Designing an antibody Fv against RegX3

The site on RegX3, a bacterial sensory transduction protein, is largely helical and rich in arginine and lysine. These side chains carry a positive charge on a greasy stalk, so a binder can pair with the tip or lie along the stalk, and either way must make up for the water it displaces.

The target sequence is: MKLNEEEKKIFEDFLSFLQLHPELKKWELSSEPVLSLPDLEIDPSQRLVRCNQKEVGLTAKEYSLLCLLTVNNGRVLTYSQIYEKVWGEALTINERGTIGYHVRNLRKKLYSADPHHPFIIESVREVGYRFQTTS

The starting Fv is: VH: QVQLVQSGAEVKKPGASVKVSCKASGYTFTDYFINWVRQAPGQGLEWMGWIDPGNGNTDYAQKVQGRVTMTADTSTSTAYMDLRSLRSDDTAVYYCARLLGYPDDEGGTVWGQGTTVTVSS VL: DIVMTQTPLSLSVTPGQPASISCKSSQSLDDPDDDTPLYWYLQKPGQPPQLLIYEVSNRFSGVPDRFSGSGSGTDFTLKISRVEAEDVGIYYCMQDTVKGTTFGQGTKVEIK

Modelled complex:
């Protein structure tokens, strides 16, 4: 199933990221991988997201976007890279606008959970998006 | 083809409730918000709120907060807007809309045909 | 809440002449983290609204190139370079930020 395969790819990227950042995952990675950043927890085994310890209900696209961006924390992902990973296709009529719609809705949900969350999903104008933790 | 098809016109008395339906087709219903917008006779467009059909999350305009409930049934791909304690100034055409500003593989911005709700004594 | 103010509220245009509609927001719509969420819709008589311009200046699919949008901050403009009979209707600007969605009051465009 395409959705399961795409989730497996994102999950594998997520695990690879956690392996490179042992300070972010101590004992929790020995049994069930969970990404825990300031004010943000992602549990891929349950498709569960918490912001400020509140559950945040995401659509399948929003969840995949958040996972992809957080796994690549600090790196700019292009519109084409994001579209291929989340939608499973290389080309579309307007991948920038499609991604932007879902990112905007994701931002609304994260803002609703915590207007002061210590991270941002940044638009890199005419290139793509980047997740960054803030101080 | 992406479509939003709404239920028919309603006539209500003050104090009653109305529930307008919006059946979606031609796209993945749970991937996009459904917005509700109304338009009183001779007046402009007024945003009422949105619903995320995949999880039931909503956000309502302050003017209708407390009187509106938006729901979705994923098994029928249908969104609902229930407005309670109707007043004469709730007389309007009610639209559901998917406000995706870009065309994509699942279409773009789509509006329902509108549902006229008349509130009179 | 962000208030969107359109001017003029009504516009009567000779066919083939240009038209310009202003939309001002009560606070800046500029977003260093995203494209500016300012949209233009046309509602023809008896029809639901249809999208013309998204994110300030981009024409939606199928919209003629006589329509153009511009602006930043709090000031936005829709221009029609040569008004045609089919352009009659009410034009709305809309903003869609994390603070909610609001429409301008509308500008009715008529042919003289």

All structures and binding outcomes here are computational predictions, and none has been measured. Numbering runs sequentially along each chain, and residues without a heavy-chain or light-chain label belong to the target. Each variant is compared with the incumbent, the best design so far. Its mutations arrive together, so their individual roles are inferences.

I'd call heavy-chain Leu100Tyr with light-chain Asp34Ser and Tyr54Lys a predicted loser. In the incumbent, heavy-chain Leu100 rests against Tyr101, and light-chain Asp34 lies against Arg107 in a salt bridge. Serine offers that arginine neither charge nor much surface, and an added lysine may suit this positive site poorly, but the variant has no reliable pose to inspect.

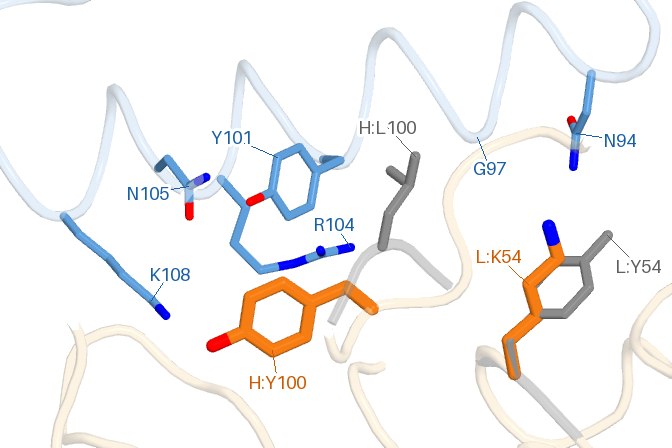
Heavy-chain Leu100Tyr and light-chain Tyr54Lys are overlaid on the earlier pose near Asn94 and Tyr101, with old side chains gray, new ones orange and target residues blue. Throughout, dashed lines are the polar contacts of just the one model drawn; the text follows the consensus of the predictions, so the two can differ.

When heavy-chain Asp31Ile, Leu99Phe and Asp105Asn enter the incumbent, predicted binding weakens. Of the original residues, only heavy-chain Asp31 even grazes the target, at Thr59 and His102. The new pose is uncertain, and the contacts do not explain the loss.

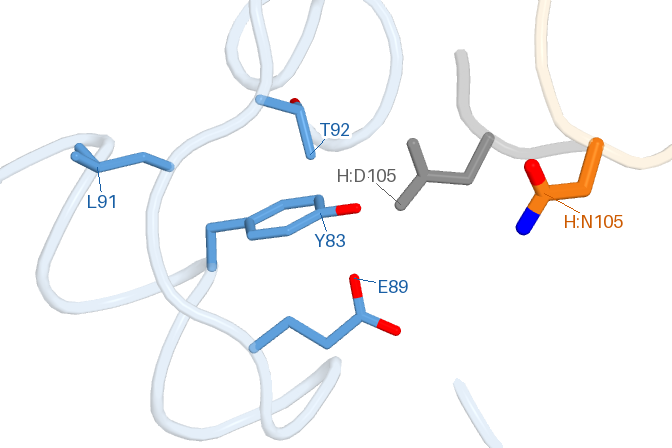
Heavy-chain Asp105Asn is shown with Tyr83, Glu89 and Thr92.

It seems that heavy-chain Asp104Phe with light-chain Pro37Gly and Val98Ile binds far less strongly in the model. Light-chain Val98 sits against Arg107, Lys108 and Tyr111. Isoleucine might crowd that spot, or glycine loosen CDR-L1, but no dependable pose supports either idea.

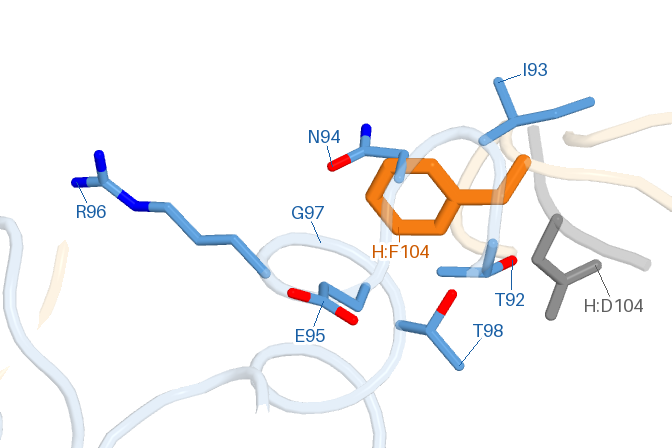
Heavy-chain Asp104Phe is overlaid on the earlier pose near Thr92 and Thr98.

Light-chain Asp34Glu, Tyr54Met and Val98Gln: expected to give a poorer binder. Glutamate keeps the charge that pairs with Arg107 but lengthens its reach, while glutamine puts a polar group at a packing position. Either could matter, but the variant cannot be placed with confidence.

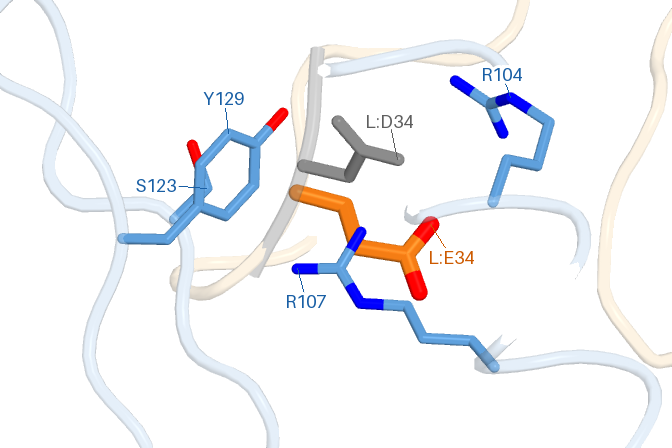
Light-chain Asp34Glu is shown with Arg104 and Arg107.

I'd call heavy-chain Phe33Thr and Gly101Val with light-chain Asp33Tyr a predicted winner. Heavy-chain position 33 trades packing against Asn105 and Lys109 for hydrogen bonds to Tyr101, and heavy-chain Val101 just brushes Arg104. Light-chain position 33 gives up a backbone hydrogen bond to Arg107, lies against Ile120 and Glu122, and bonds backbone to backbone with Ser123. Engaging this strand plausibly adds an anchor beside the helix. All three mutations carry forward.

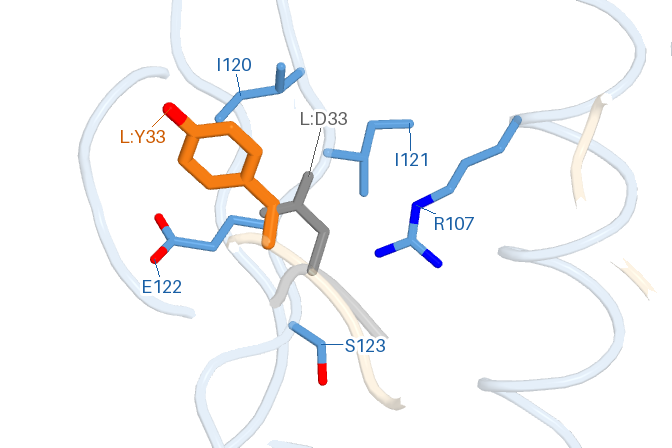
Light-chain Asp33Tyr is shown with Ile120, Glu122 and Ser123.

When heavy-chain Asp104Leu and Asp105Thr and light-chain Thr97Tyr are introduced, predicted binding falls sharply. Leucine cannot make the side-chain hydrogen bond that heavy-chain Asp104 offers Thr98, and the neighboring threonine loses the packing against Thr92. Light-chain Val98 also leaves Arg107 and Lys108, suggesting that both CDR3 loops are disturbed.

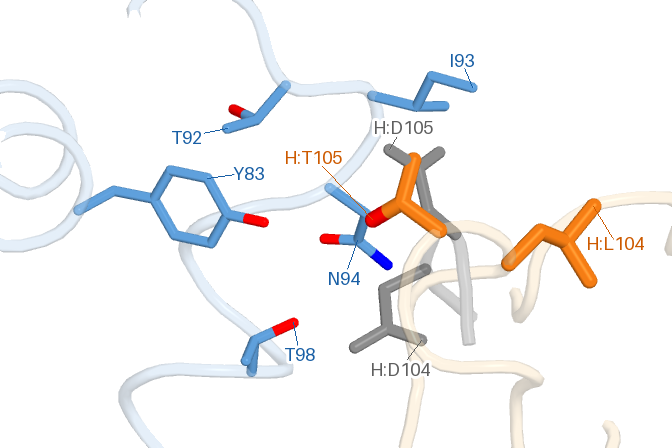
Heavy-chain Asp104Leu and Asp105Thr are shown with Thr92, Ile93 and Thr98.

It seems that heavy-chain Pro103Glu with light-chain Tyr33Arg and Lys99Tyr roughly matches the incumbent in predicted binding. The pose shifts, and heavy-chain position 103 loses its backbone hydrogen bond to Asn94. However, light-chain Arg33 keeps the strand contacts and light-chain Tyr99 still meets Tyr111, so long side chains and rings may serve similarly there. The incumbent stays.

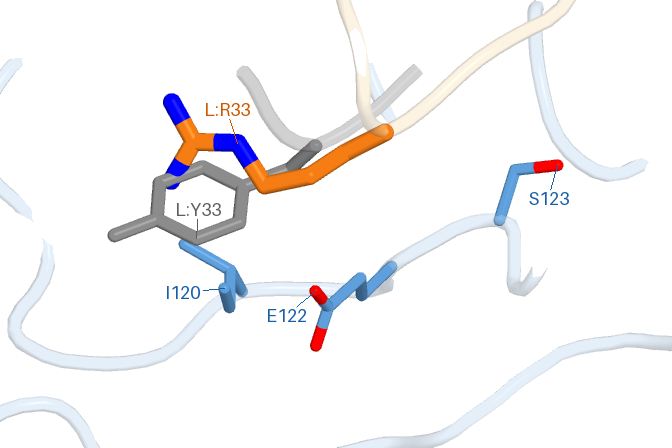
Light-chain Tyr33Arg is shown with Ile120, Glu122 and Ser123.

Heavy-chain Tyr32Phe with light-chain Tyr33Ala and Asp96Trp: expected to give a much poorer binder. No trustworthy pose emerges, but alanine has little to lay against Ile120 and Glu122, and tryptophan cannot replace the salt bridge from light-chain Asp96 to Lys108.

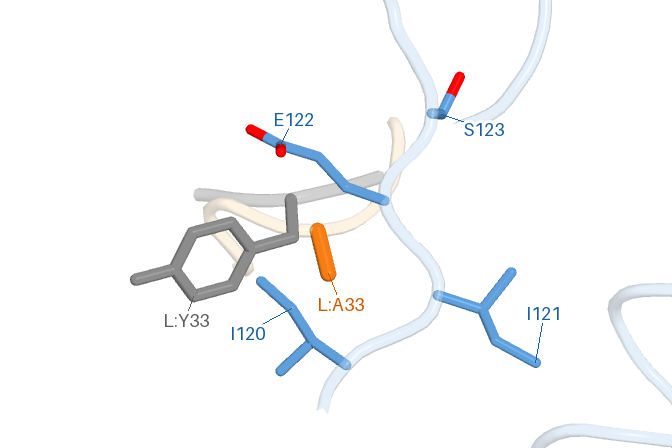
Light-chain Tyr33Ala is shown with Ile120 through Ser123.

I'd call heavy-chain Tyr32Leu, Leu99Tyr and Leu100Tyr a predicted loser. Heavy-chain Leu32 keeps contact with Tyr101 and adds His102, while heavy-chain Tyr100 keeps Tyr101 and gains a hydrogen bond to Thr98. These gains leave the loss unexplained, a reminder that added contacts need not mean a better fit.

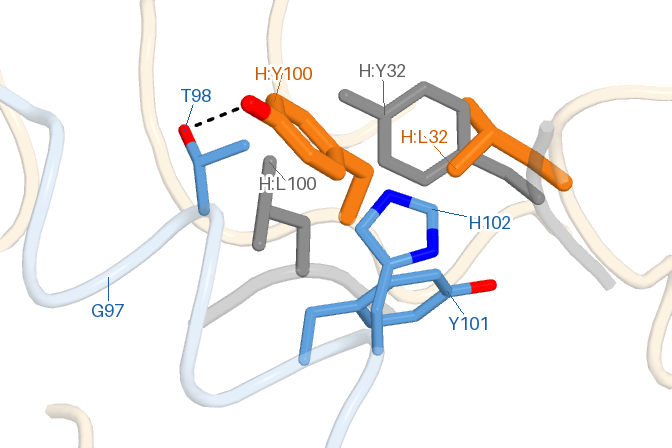
Heavy-chain Leu100Tyr and Tyr32Leu are shown with Thr98, Tyr101 and His102.

When heavy-chain Asp104Val and light-chain Thr97Val and Val98Tyr are introduced, predicted binding weakens greatly. Valine cannot supply heavy-chain Asp104's hydrogen bond to Thr98, and tyrosine may be too large for light-chain Val98's place among Arg107, Lys108 and Tyr111. The pose is too uncertain to check.

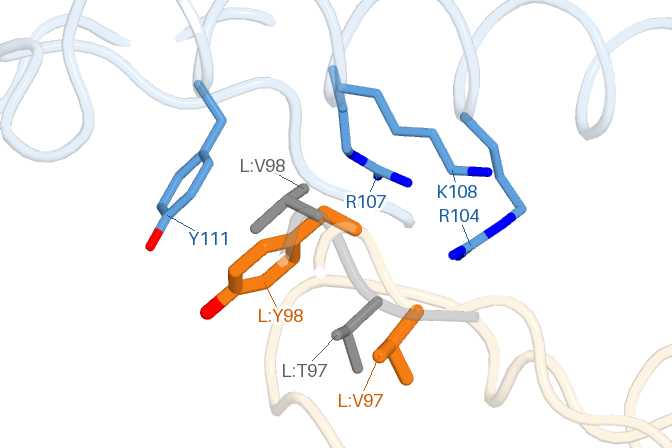
Light-chain Val98Tyr and Thr97Val are shown with Arg107, Lys108 and Tyr111.

It seems that the heavy-chain Thr33Ser, Asp52Ser and Asn57His variant binds far more strongly in the model. Heavy-chain Ser33 preserves the hydrogen bonds to Tyr101. In CDR-H2, heavy-chain Asp52 pairs with Lys109 but lies near the negative Glu62; serine hydrogen-bonds to the lysine, presumably without that repulsion. Heavy-chain position 57 swaps a bond to the Gly57 backbone for packing against Lys109, and heavy-chain Trp50 gains Asn105 and Lys108. This variant becomes the incumbent.

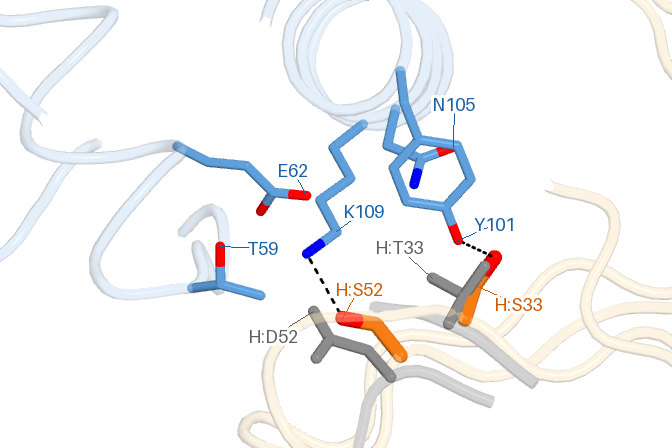
Heavy-chain Thr33Ser and Asp52Ser are shown with Glu62, Tyr101 and Lys109.

Heavy-chain Ser33Phe, Ser52Asp and Asn55Tyr: expected to bind on par with the incumbent, which stays. Phenylalanine trades a hydrogen bond to Tyr101 for packing against Asn105 and Lys109. Aspartate restores both the Lys109 salt bridge and the closeness to Glu62, while tyrosine bonds to the Leu58 backbone instead of Lys109. Gains and losses may cancel, so the two serines do not look essential.

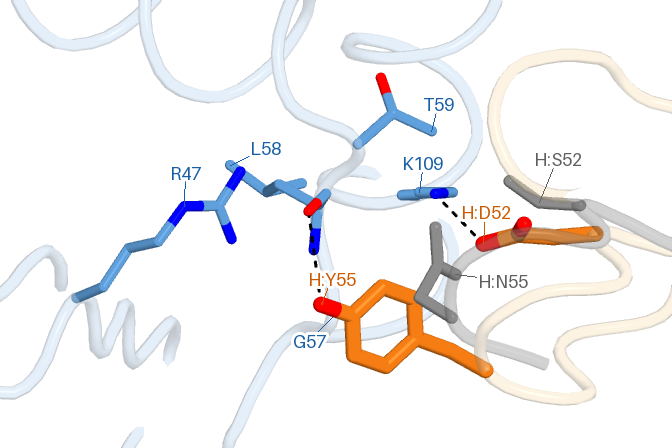
Heavy-chain Asn55Tyr and Ser52Asp are shown with Gly57, Leu58 and Lys109.

I'd call heavy-chain Tyr32Ser, His57Trp and Asp59Ser a predicted loser by a wide margin. Tryptophan keeps Lys109 and adds Val56 and Ser112, and heavy-chain position 59 loses only a faint touch on Ser112. Heavy-chain Ser32 scarcely reaches Tyr101, so the missing ring is a plausible cause.

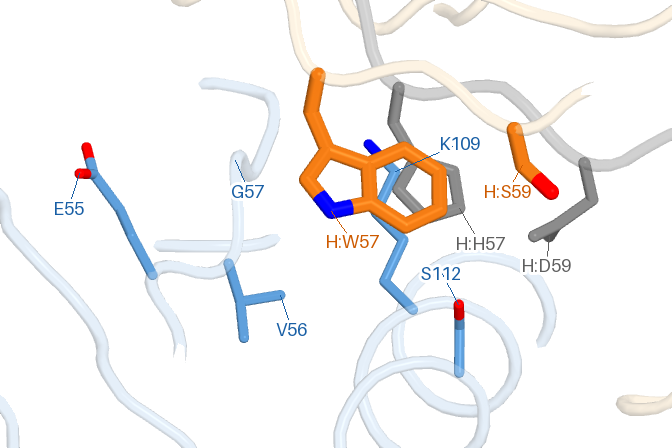
Heavy-chain His57Trp and Asp59Ser are shown with Val56, Lys109 and Ser112.

When heavy-chain Trp50Asp, Asp59Asn and Tyr102Gln are introduced, predicted binding weakens. The tryptophan spans Asn105, Lys108 and Lys109, whereas aspartate only grazes Lys108, suggesting that coverage matters more here than charge. Glutamine keeps Gly97 but exchanges Asn94 for Thr98, and heavy-chain Ser33 loses a hydrogen bond to Tyr101.

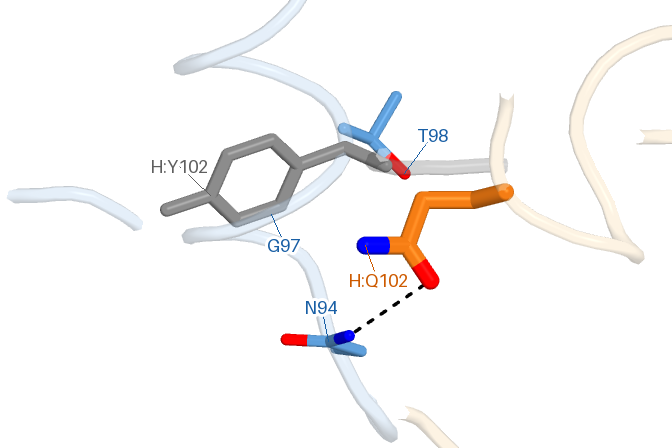
Heavy-chain Tyr102Gln is shown with Asn94, Gly97 and Thr98, with the old binder overlaid on the new pose.

It seems that heavy-chain Asp31Glu and Asp104Ser with light-chain Asp34Tyr binds more strongly in the model. One carbon longer than aspartate, the CDR-H1 glutamate turns glancing contacts into packing against Thr59 and Ala60 and hydrogen bonds to the Ala60 and Lys61 backbone. Serine bonds to Thr98, which the incumbent's aspartate only brushes. Tyrosine loses the salt bridge but still lies against Arg107, so a ring may stand in for the charge. All three carry forward.

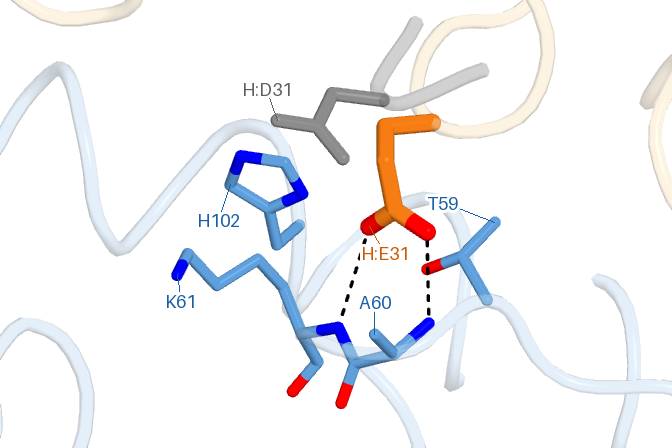
Heavy-chain Asp31Glu is shown with Thr59, Ala60 and Lys61.

Heavy-chain Glu31Trp and Ser52Trp with light-chain Thr36Ser: expected to give a much poorer binder. The tryptophans find packing around Thr59 and Lys109 respectively, but the bonds to Ala60 and Lys61 disappear. The pose shifts, heavy-chain Tyr32 leaves Tyr101 and His102, and heavy-chain Ser33 loses its backbone bond to Tyr101. The added bulk probably levers CDR-H1 off the helix.

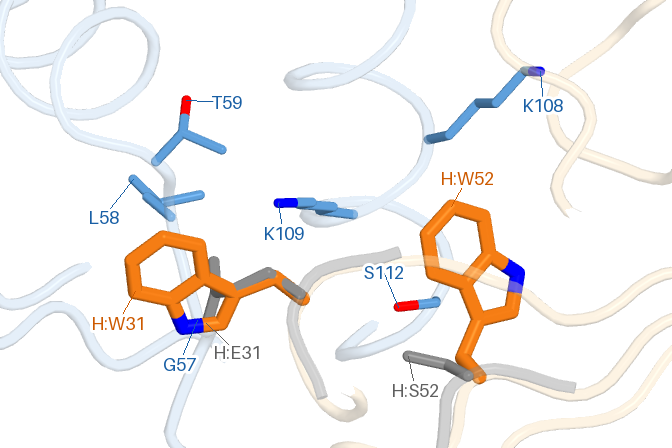
Heavy-chain Glu31Trp and Ser52Trp are shown with Thr59, Lys108 and Lys109, with the old binder overlaid on the new pose.

I'd call heavy-chain Leu99Thr and Asp105Pro with light-chain Asp35Asn a predicted loser. Threonine settles against Tyr101, but proline drops the hydrogen bond to His102. Neutral asparagine forfeits salt bridges to Arg96 and Arg125 along with hydrogen bonds to Ser123, plausibly a substantial cost. Heavy-chain Glu31 also slips from Thr59 and Ala60.

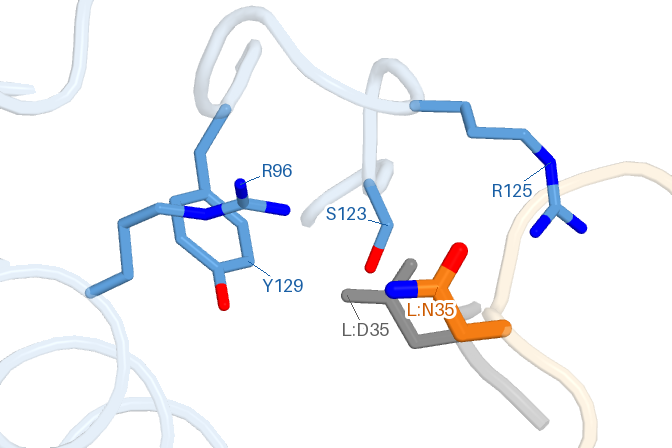
Light-chain Asp35Asn is shown with Arg96, Ser123 and Arg125.

The best design overall carries heavy-chain Asp31Glu, Phe33Ser, Asp52Ser, Asn57His, Gly101Val and Asp104Ser, with light-chain Asp33Tyr and Asp34Tyr. Its interface is modelled with confidence, and it is predicted to bind far better than the start.

Its sequence is: VH: QVQLVQSGAEVKKPGASVKVSCKASGYTFTEYSINWVRQAPGQGLEWMGWISPGNGHTDYAQKVQGRVTMTADTSTSTAYMDLRSLRSDDTAVYYCARLLVYPSDEGGTVWGQGTTVTVSS VL: DIVMTQTPLSLSVTPGQPASISCKSSQSLDDPYYDTPLYWYLQKPGQPPQLLIYEVSNRFSGVPDRFSGSGSGTDFTLKISRVEAEDVGIYYCMQDTVKGTTFGQGTKVEIK

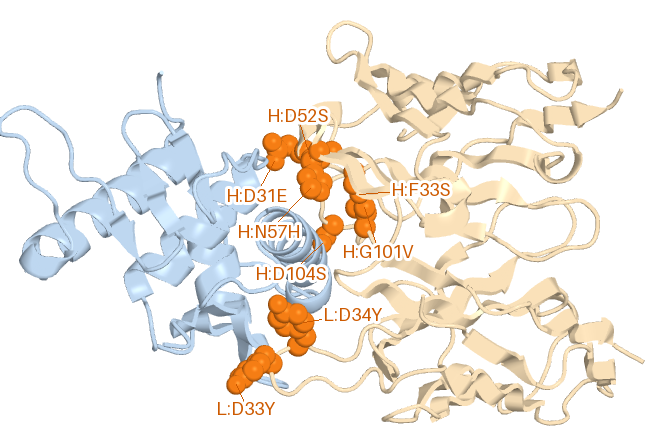
The final complex has the target in pale blue and the binder in pale orange, with side chains that differ from the start as orange spheres.

Against this target, the predictions favor a mix of packing and selective charge pairing. Rings cover the main helix: heavy-chain Tyr32 on Tyr101 and His102, heavy-chain Trp50 on Asn105, Lys108 and Lys109, and light-chain Tyr34 on Arg107. A large side chain at light-chain position 33 suits the neighboring strand. Acids fit at light-chain Asp35, Glu55 and Asp96, which between them pair with Arg96, Arg104, Arg125 and Lys108, and at heavy-chain Glu31, which reaches the target's backbone. Small hydrogen-bonding residues serve well at heavy-chain positions 33, 52 and 104.

Although no mutation is tested alone, the predictions disfavor variants that enlarge light-chain Val98, put a hydrophobic residue at heavy-chain position 104, neutralize light-chain Asp35 or Asp96, remove the ring at heavy-chain position 32 or 50, or crowd heavy-chain positions 31 and 52 with tryptophan.